Client: The target is PqqD, a pyrroloquinoline quinone biosynthesis protein: MKSKVNFDAAYIPSEDLVCREIEGELIIVPLVAGMGDIEDELFTLNETGRAVWAKLDGKKSLKAVTEELSAEYEAPPDEIKRDVIGLAEELLKRKMIVEASKK

The starting binder is an antibody Fv: VH: QVQLVESGGGVVRPGRSLRLSCAASGFTFSEYEMNWVRQAPGKGLEWVAYINYDGSEKYYRDSVKGRFTISRDDSKNTLYLQMNSLRTEDTAVYYCARDGYYERVGLRIFSPGFVWGLGTTVTVSS VL: DIVMTQSPLSLSVTPGEPASISCRSSQSVLFSDILNLLDWYLQKPGHSPQLLIYLASKRASGVPDRFSGSGSGTEYTLKISRVEAEDVGVYYCMQSRKFPYTFGQGTKLEIK

Predicted starting complex, target first:
């Protein structure tokens, strides 16, 4: 069953990850042993994924992230929205991001 | 229970063509990168071809490039290898393999290695 | 192409004794500071290959803990702490760092 993100919510990377940039890729490594499938896999983000990831600060909603990216890139706005939502859903499914508190 | 079942092997003369099929079950086929690997009689394993999840990227070993075409039909959960201009050195058991790597919307996953099929035998002889 | 060289190519081991197989790559198969893109496979007689170790050191599901992998960069080792009769077959290392993916020559393990 596919996780759904809240487009009006803010998300932030899990504290159980470490990140490193290599060869234009952002490498994401789970730190938590024994937790689900994440510890046995390595994840990377290409240029598109990295641009989205950099804006996940727990303060900006996915809507705001989409708006900022639309102002920075010459891609169609609906394509940017689909990519932001799609990536956020994959990251949430794998517990790589969490929804920030609504405050 | 992941299963990969190859078919389409046989005995053919050099210069002829064969098309191999690999029926996939037990996983979401459309999410995974796929490979063909072969093994000549009494020899080691040799990677042949790769196709990514949406078919936009394909790679081949040099000795088959221009003669073999990897393809996939996600509606049938089937991987294919079209083998043209067959040579005696193409004689081998051909394995379908699910890659441990896959990519979704800018996210790449490097995880467990290949899951192998049962193999189908191709014999090219005059 | 990255050439994978296994040593030894043949092993004869008394049951209960350890075994060690090395795999050397002509180029580093380490991606970033943490990803060793090297797998170990066992092909038992008459069967398809099966995964033993991935990312150099991680055991695949169902693989006994007597199997362990180590190494980084260009040098990798598969160890079996106590060889059993069911371990007979041909062991292959494979790199997935760069296309074409390449295998070592294979190491045939037999019971003495």
């Amino acid at each position: 069953m596919k996780s759904k993100v809240n487009f009006d919510a803010a998300y932030i990377p899990s504290e159980d990850l470490v990140c490193r940039e290599i060869e234009g890729e952002l490498i994401i490594v789970p730190l938590v042993a024994g937790m689900g499938d994440i510890e046995d896999e390595l994840f990377t983000l290409n240029e598109t994924g990295r641009a989205v990831w950099a804006k996940l600060d727990g303060k900006k909603s996915l809507k705001a992230v989409t708006e900022e990216l639309s102002a920075e890139y010459e891609a169609p706005p609906d394509e940017i929205k689909r990519d932001v939502i799609g990536l956020a859903e994959e990251l949430l499914k794998r517990k790589m991001i969490v929804e920030a508190s609504k405050k | 229970q992941v299963q990969l079942v190859e078919s389409g092997g046989g005995v053919v003369r050099p210069g002829r063509s064969l098309r191999l099929s690999c029926a996939a079950s037990g996983f979401t086929f459309s999410e995974y990168e796929m490979n063909w690997v072969r093994q000549a009689p009494g020899k080691g394993l040799e990677w042949v071809a790769y196709i990514n999840y949406d078919g936009s990227e394909k790679y081949y070993r040099d000795s088959v490039k221009g003669r073999f075409t990897i393809s996939r039909d996600d509606s049938k959960n089937t991987l294919y290898l079209q083998m043209n201009s067959l040579r005696t050195e193409d004689t081998a058991v051909y394995y379908c393999a699910r890659d441990g790597y896959y990519e979704r919307v800018g996210l790449r996953i490097f995880s467990p290695g290949f899951v192998w099929g049962l193999g189908t035998t191709v014999t090219v002889s005059s | 192409d990255i050439v994978m060289t296994q040593s030894p190519l043949s092993l004869s081991v008394t049951p209960g004794e350890p075994a060690s197989i090395s795999c050397r790559s002509s180029q580093s198969v380490l991606f970033s500071d943490i990803l060793n893109l090297l797998d170990w496979y066992l092909q038992k007689p008459g069967h398809s290959p099966q995964l033993l170790i991935y990312l150099a050191s991680k055991r695949a599901s169902g693989v006994p803990d007597r199997f362990s992998g180590s190494g980084s960069g260009t040098e990798y080792t598969l160890k079996i702490s106590r060889v059993e009769a069911e371990d007979v077959g041909v062991y292959y290392c494979m790199q997935s760092r760069k296309f074409p993916y390449t295998f070592g020559q294979g190491t045939k393990l037999e019971i003495k």

How does it sit?

Consultant: With each chain numbered sequentially, VH residues 104 to 111 of CDR-H3 run along the target, making backbone hydrogen bonds to its L42, T44 and N46. VL I34 and L35 rest against target I27 and L42. Every structure and effect here is computed, with no experimental confirmation.

Client: The first round is VH Y102→E with VH G106→Y. Y102 grazes target E41 and R94, and G106 bonds to the backbone of target N46. How does binding shift, if at all?

Consultant: It is predicted to shift sharply downward, and no reliable pose emerges. Glutamate might repel target E41, or tyrosine might not fit where glycine sits.

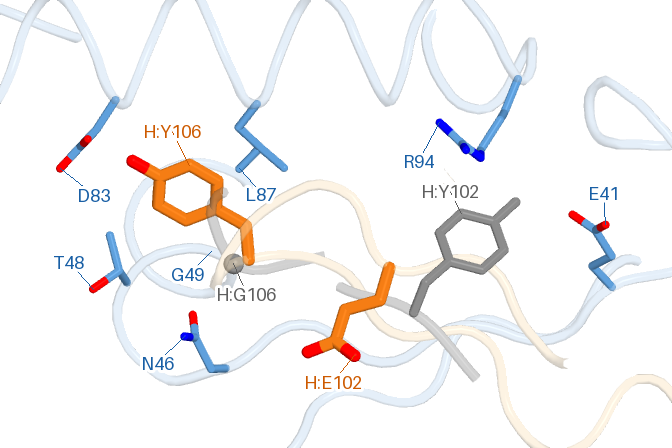
VH G106→Y and Y102→E near target E41, N46 and R94, with old side chains gray, new ones orange and target residues blue. Dashes in these pictures mark polar contacts in a single prediction; a bond that most other predictions lack is treated as absent in the text.

Client: Next are VH Y102→F, at that lightly touching position, and VL D33→K, where aspartate has no steady contact. Does the binder attach better?

Consultant: Yes, it is predicted to attach better, and this becomes the baseline. VH F102 brushes target R94, and VL K33 brushes target E23. Lysine may suit that acidic neighbor, though either edit could be responsible.

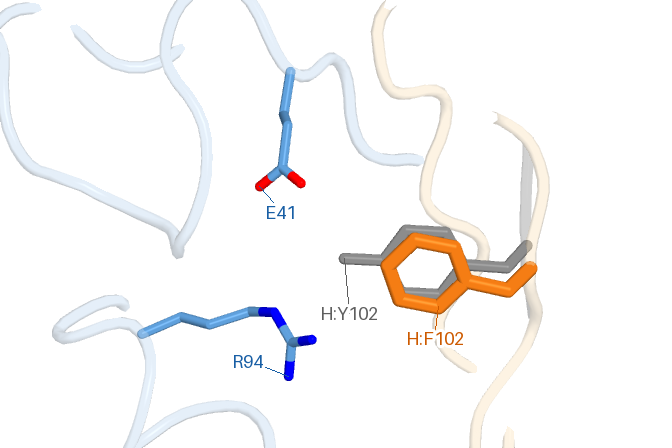
VH Y102→F beside target E41 and R94.

Client: Now VH F102→R, G106→A and F110→L. F102 brushes target R94, G106 bonds to target N46, and F110 packs against target L42 and bonds to its backbone. Would these raise or lower binding?

Consultant: Raise it, by the prediction, so all three enter the baseline. Both backbone bonds persist, and VH R102 forms a salt bridge with target E41, which plausibly outweighs the like charge of nearby target R94.

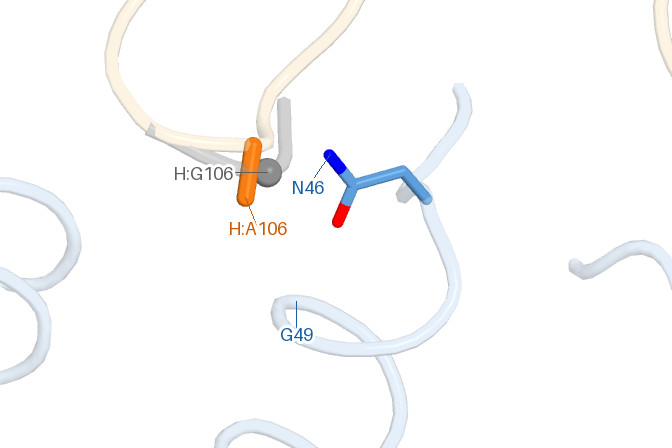
VH G106→A beside target N46 and G49.

Client: VH L110 still lies against target L42. If VH L110→F were the only difference, would binding remain the same?

Consultant: No, predicted binding increases, and phenylalanine returns to the baseline. It keeps the backbone bond and covers target T44 as well as L42, so the ring probably fits this strand better. The previous gain apparently came despite the leucine.

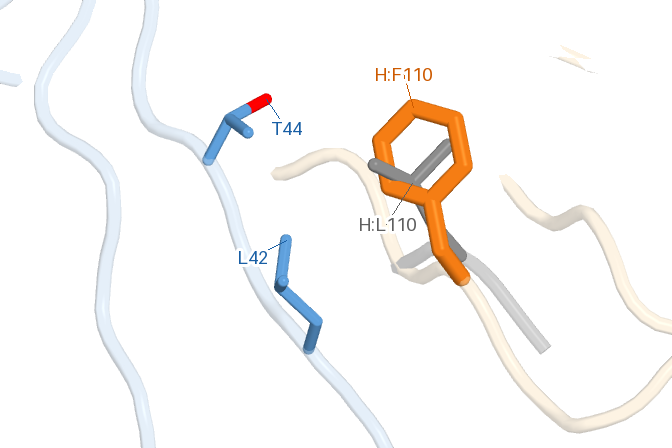
VH L110→F beside target L42 and T44.

Client: VH R108 makes a salt bridge with target E25 and a backbone bond with T44, while VH I109 contacts target E41, F43 and R94. How does binding shift with VH R108→N and I109→R?

Consultant: Steeply downward in the prediction, with no dependable pose. Asparagine cannot keep the salt bridge, and the new arginine may be repelled by target R94.

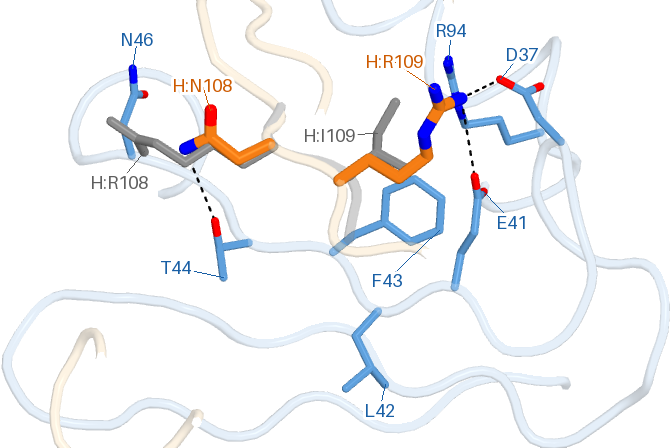
VH I109→R and R108→N near target E41, F43, T44 and R94.

Client: Take VH R102→S, R108→P and S111→G. R102 pairs with target D37 and E41, R108 with target E25, and S111 hydrogen-bonds to target E41. Is attachment better?

Consultant: No, it is predicted to be far weaker, and the pose is uncertain. Two positive charges go, and proline lacks the amide hydrogen used in strand pairing; either could hurt.

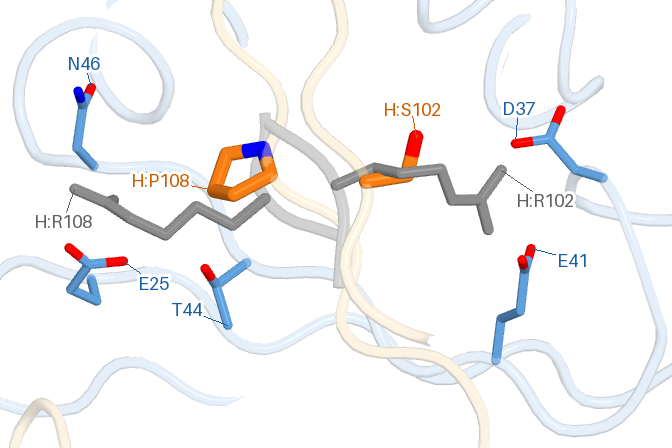
VH R108→P and R102→S, overlaid on the baseline pose, near target E25, D37, E41 and T44.

Client: VL S32 touches target E25, and framework residue VL Y54 hydrogen-bonds to the backbone of target D40. Would VL S32→K with Y54→R raise or lower binding?

Consultant: The expectation is much lower binding. Without a trustworthy pose the cause is unclear, but adding positive charge near acidic residues is evidently not enough.

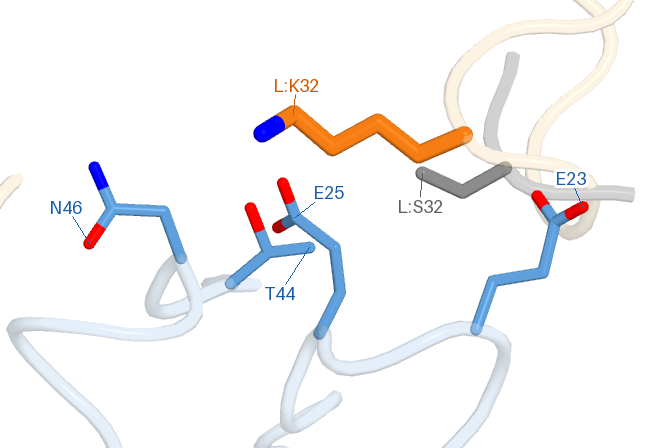
VL S32→K, overlaid on the baseline pose, near target E23 and E25.

Client: VH E31 forms a salt bridge with target K93, and VH L107 nestles among target F43, L45 and L91. With VH E31→Y and L107→W, would binding remain the same?

Consultant: No, computed binding decreases. The tyrosine only skims target K93, and the tryptophan trades target L45 and L91 for G86, L87 and E90. It may be too large for leucine's niche, though the lost salt bridge could also matter.

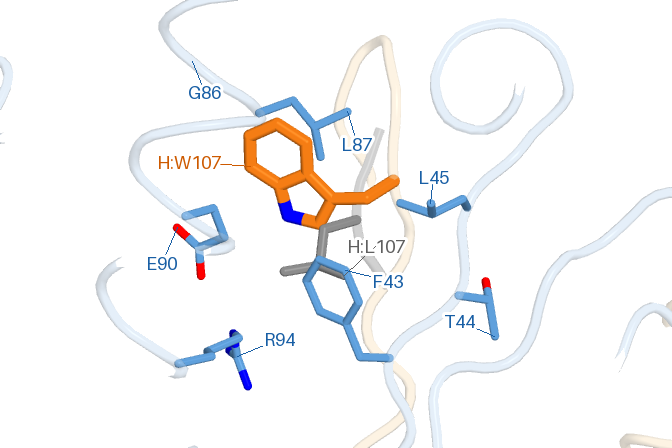
VH L107→W among target F43, L45, G86, L87 and E90.

Client: How does binding shift with VH E31→L and R108→G, which replace the partners of target K93 and E25?

Consultant: It is predicted to shift far downward, leaving no credible pose. Neither salt bridge can form, and glycine may loosen the loop where it pairs with target T44.

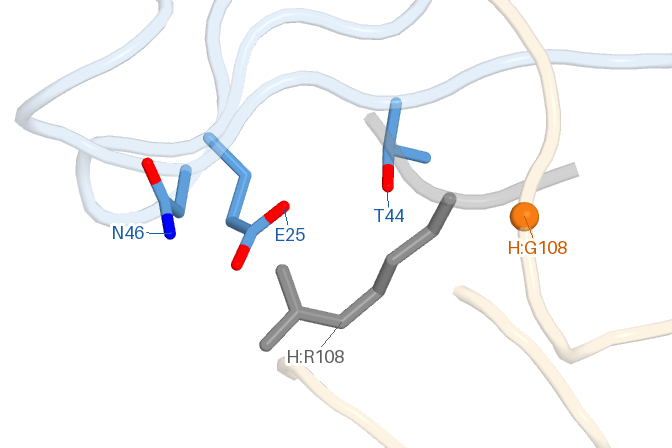
VH R108→G, overlaid on the baseline pose, near target E25, T44 and N46.

Client: Does the binder attach better after VH L107→M alone, where leucine meets target F43, L45 and L91?

Consultant: No, it is modelled as attaching about as before, so leucine stays. Methionine keeps target F43 and L45 and reaches E90 and R94 instead of L91. A flexible hydrophobic chain seems an adequate substitute.

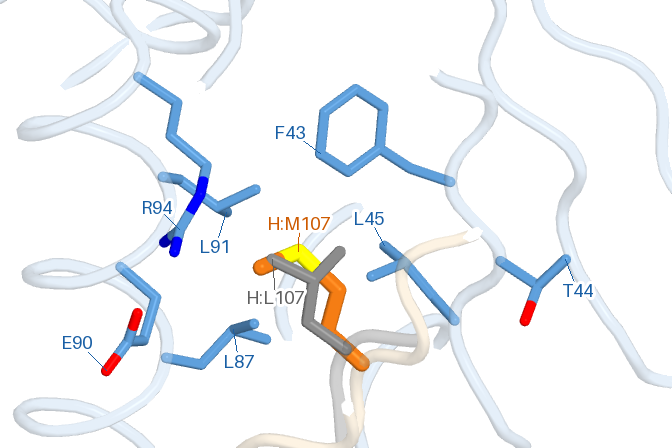
VH L107→M among target F43, L45, E90, L91 and R94.

Client: Would VH R108→N with I109→L raise or lower binding? The arginine holds target E25 and T44, and the isoleucine touches target E41, F43 and R94.

Consultant: Lower it, the prediction says. Asparagine bonds to target T44 but loses E25, while leucine keeps target F43 and R94 but loses E41. The missing salt bridge is a likely contributor. The drop is milder than when VH N108 came with R109, suggesting that position 109 prefers a hydrophobic residue to a positive one.

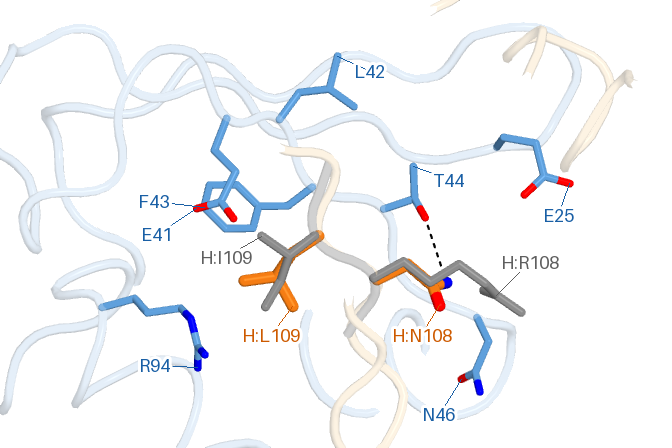
VH I109→L and R108→N near target E25, F43, T44 and R94.

Client: VH S111 touches target I38 and bonds to E41, VL S32 touches target E25, and VL Y54 bonds to target D40. With VH S111→H, VL S32→K and VL Y54→N, would binding stay the same?

Consultant: No, it is expected to decrease. Histidine keeps the packing without the hydrogen bond, lysine only grazes target I22, E23 and E25, and asparagine makes no lasting contact. Losing the tyrosine's bond may contribute, but no edit is isolated.

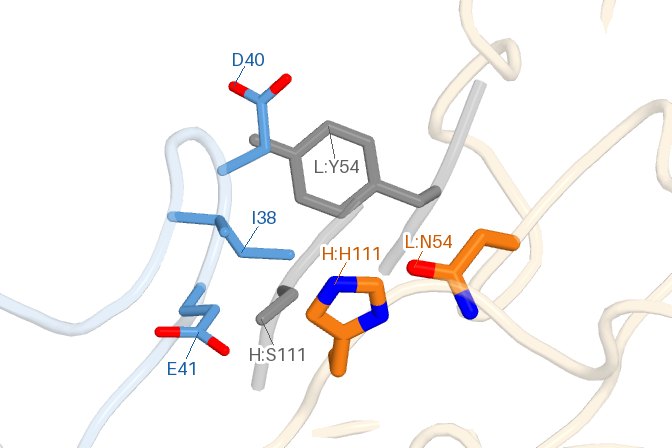
VH S111→H and VL Y54→N near target I38, D40 and E41.

Client: How does binding shift with VH S111→Y, VH P112→Y and VL I34→F? The serine contacts target I38 and E41, the proline target D40, and the isoleucine target I22 and I27.

Consultant: Strongly downward, as computed. VH Y111 keeps only packing against target E41, VH Y112 hydrogen-bonds to target D40, and VL F34 loses target I27. VL Y54 also loses its bond to target D40. Three new rings may crowd the interface.

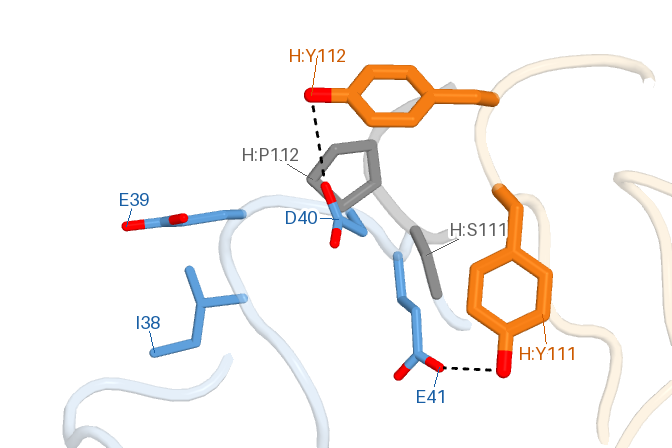
VH S111→Y and P112→Y near target I38, D40 and E41.

Client: VL F31 lightly touches target E25 and T44, and VL L35 rests on target L42. After VL F31→Y and L35→F, does the binder attach better?

Consultant: No, it is predicted to attach less well. The tyrosine finds no stable partner, and the new phenylalanine meets target T44 instead of L42. VH L107 also loses target F43, so the added bulk may disturb CDR-H3.

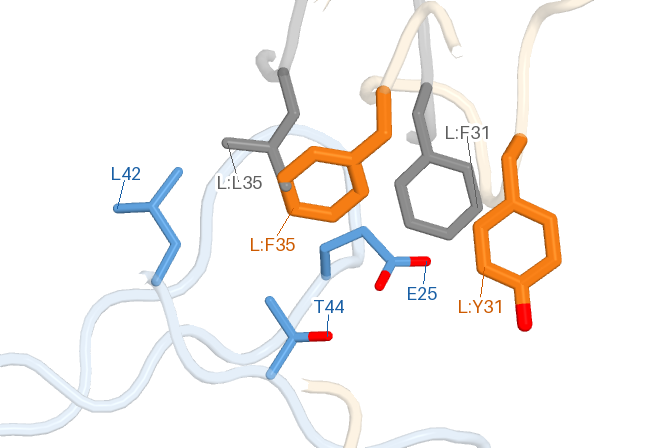
VL L35→F and F31→Y near target E25, L42 and T44.

Client: Would VH S111→G alone, removing the side chain that meets target I38 and E41, raise or lower binding?

Consultant: Neither; predicted binding is about unchanged, and serine stays. Glycine merely skims target D40 and E41, so the serine's hydrogen bond looks dispensable. The earlier losses involving this position probably reflect bulk or the accompanying edits.

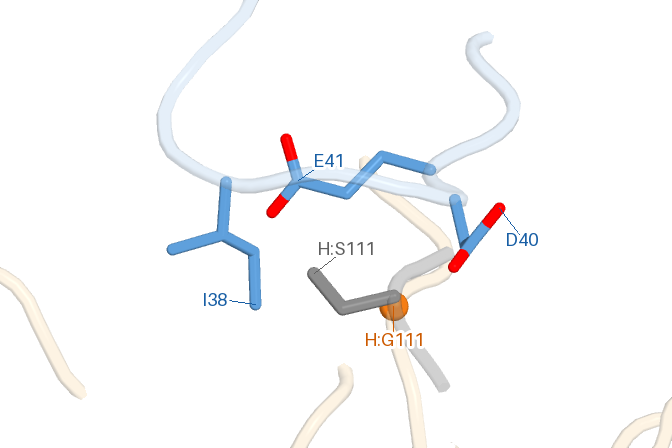
VH S111→G beside target I38, D40 and E41.

Client: VH R102 pairs with target D37 and E41, VH L107 sits among target F43, L45 and L91, and VH R108 pairs with target E25. With VH R102→K, L107→Q and R108→Q, would binding remain the same?

Consultant: No, modelled binding falls greatly, and no pose is convincing. Lysine preserves its charge, so the likelier causes are a polar glutamine in the hydrophobic niche and a neutral one facing target E25.

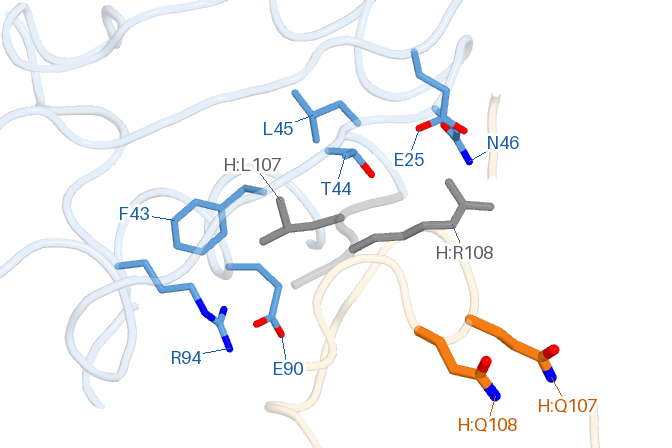
VH L107→Q and R108→Q, overlaid on the baseline pose, near target E25, F43, T44 and L45.

Client: VH Y32 grazes target D37 and I38, and in this baseline VL K33 forms a salt bridge with target E23. How does binding shift with VH Y32→I and VL K33→H?

Consultant: It doesn't shift appreciably in the prediction, so the baseline stands. Isoleucine has no steady contact, and histidine just brushes target E23 and E25. That salt bridge may matter little, or new CDR-H3 packing may offset its loss.

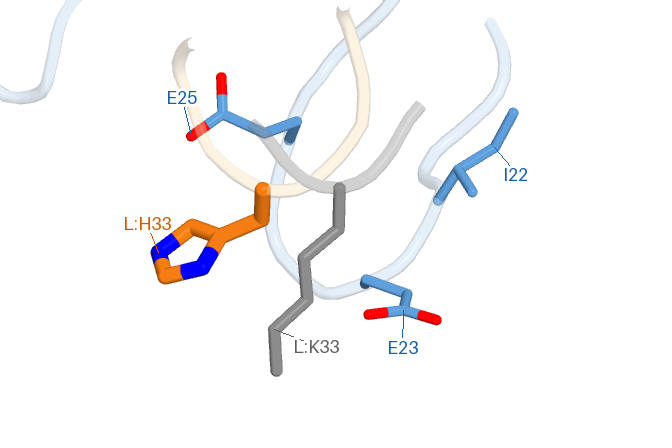
VL K33→H near target I22, E23 and E25.

Client: Which design ranks best overall?

Consultant: The baseline from the fourth round: VH: QVQLVESGGGVVRPGRSLRLSCAASGFTFSEYEMNWVRQAPGKGLEWVAYINYDGSEKYYRDSVKGRFTISRDDSKNTLYLQMNSLRTEDTAVYYCARDGYRERVALRIFSPGFVWGLGTTVTVSS VL: DIVMTQSPLSLSVTPGEPASISCRSSQSVLFSKILNLLDWYLQKPGHSPQLLIYLASKRASGVPDRFSGSGSGTEYTLKISRVEAEDVGVYYCMQSRKFPYTFGQGTKLEIK

It differs from the start by VH Y102→R, VH G106→A and VL D33→K. It is predicted to bind far better, with a confidently modelled interface.

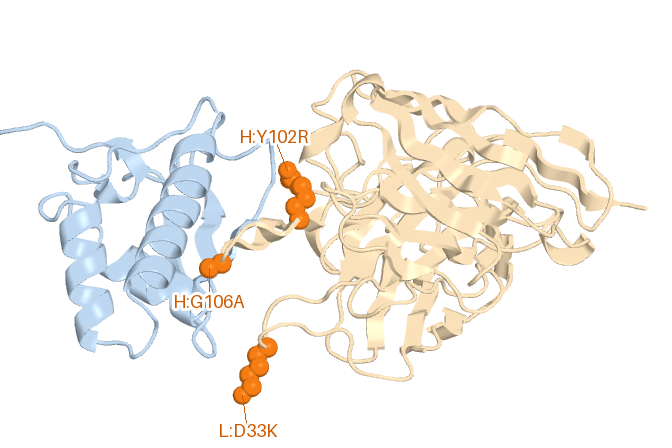
The final complex, with the target pale blue, the binder pale orange and side chains that differ from the start as orange spheres.

Client: What does this target want from a binder?

Consultant: The predictions favor a CDR-H3 whose backbone at VH 106, 108 and 110 pairs with target N46, T44 and L42. Along it, they favor a small residue at VH 106, leucine or methionine at 107 and an aliphatic residue at 109, the last two against target F43. Phenylalanine beats leucine at VH 110, and leucine at VL 35 joins it on target L42.

Around that core, they favor matched charges: VH R102 facing target D37 and E41, VH R108 facing target E25, and perhaps VH E31 facing target K93. Every variant lacking VH R108 fares worse, although each carries other edits too.

They discourage large rings at VH 106, 107, 111 and 112 or VL 34 and 35, polar residues at VH 107 and 109, and replacing VL Y54. Those cautions come from combined edits, so each is less certain than the preference for VH F110.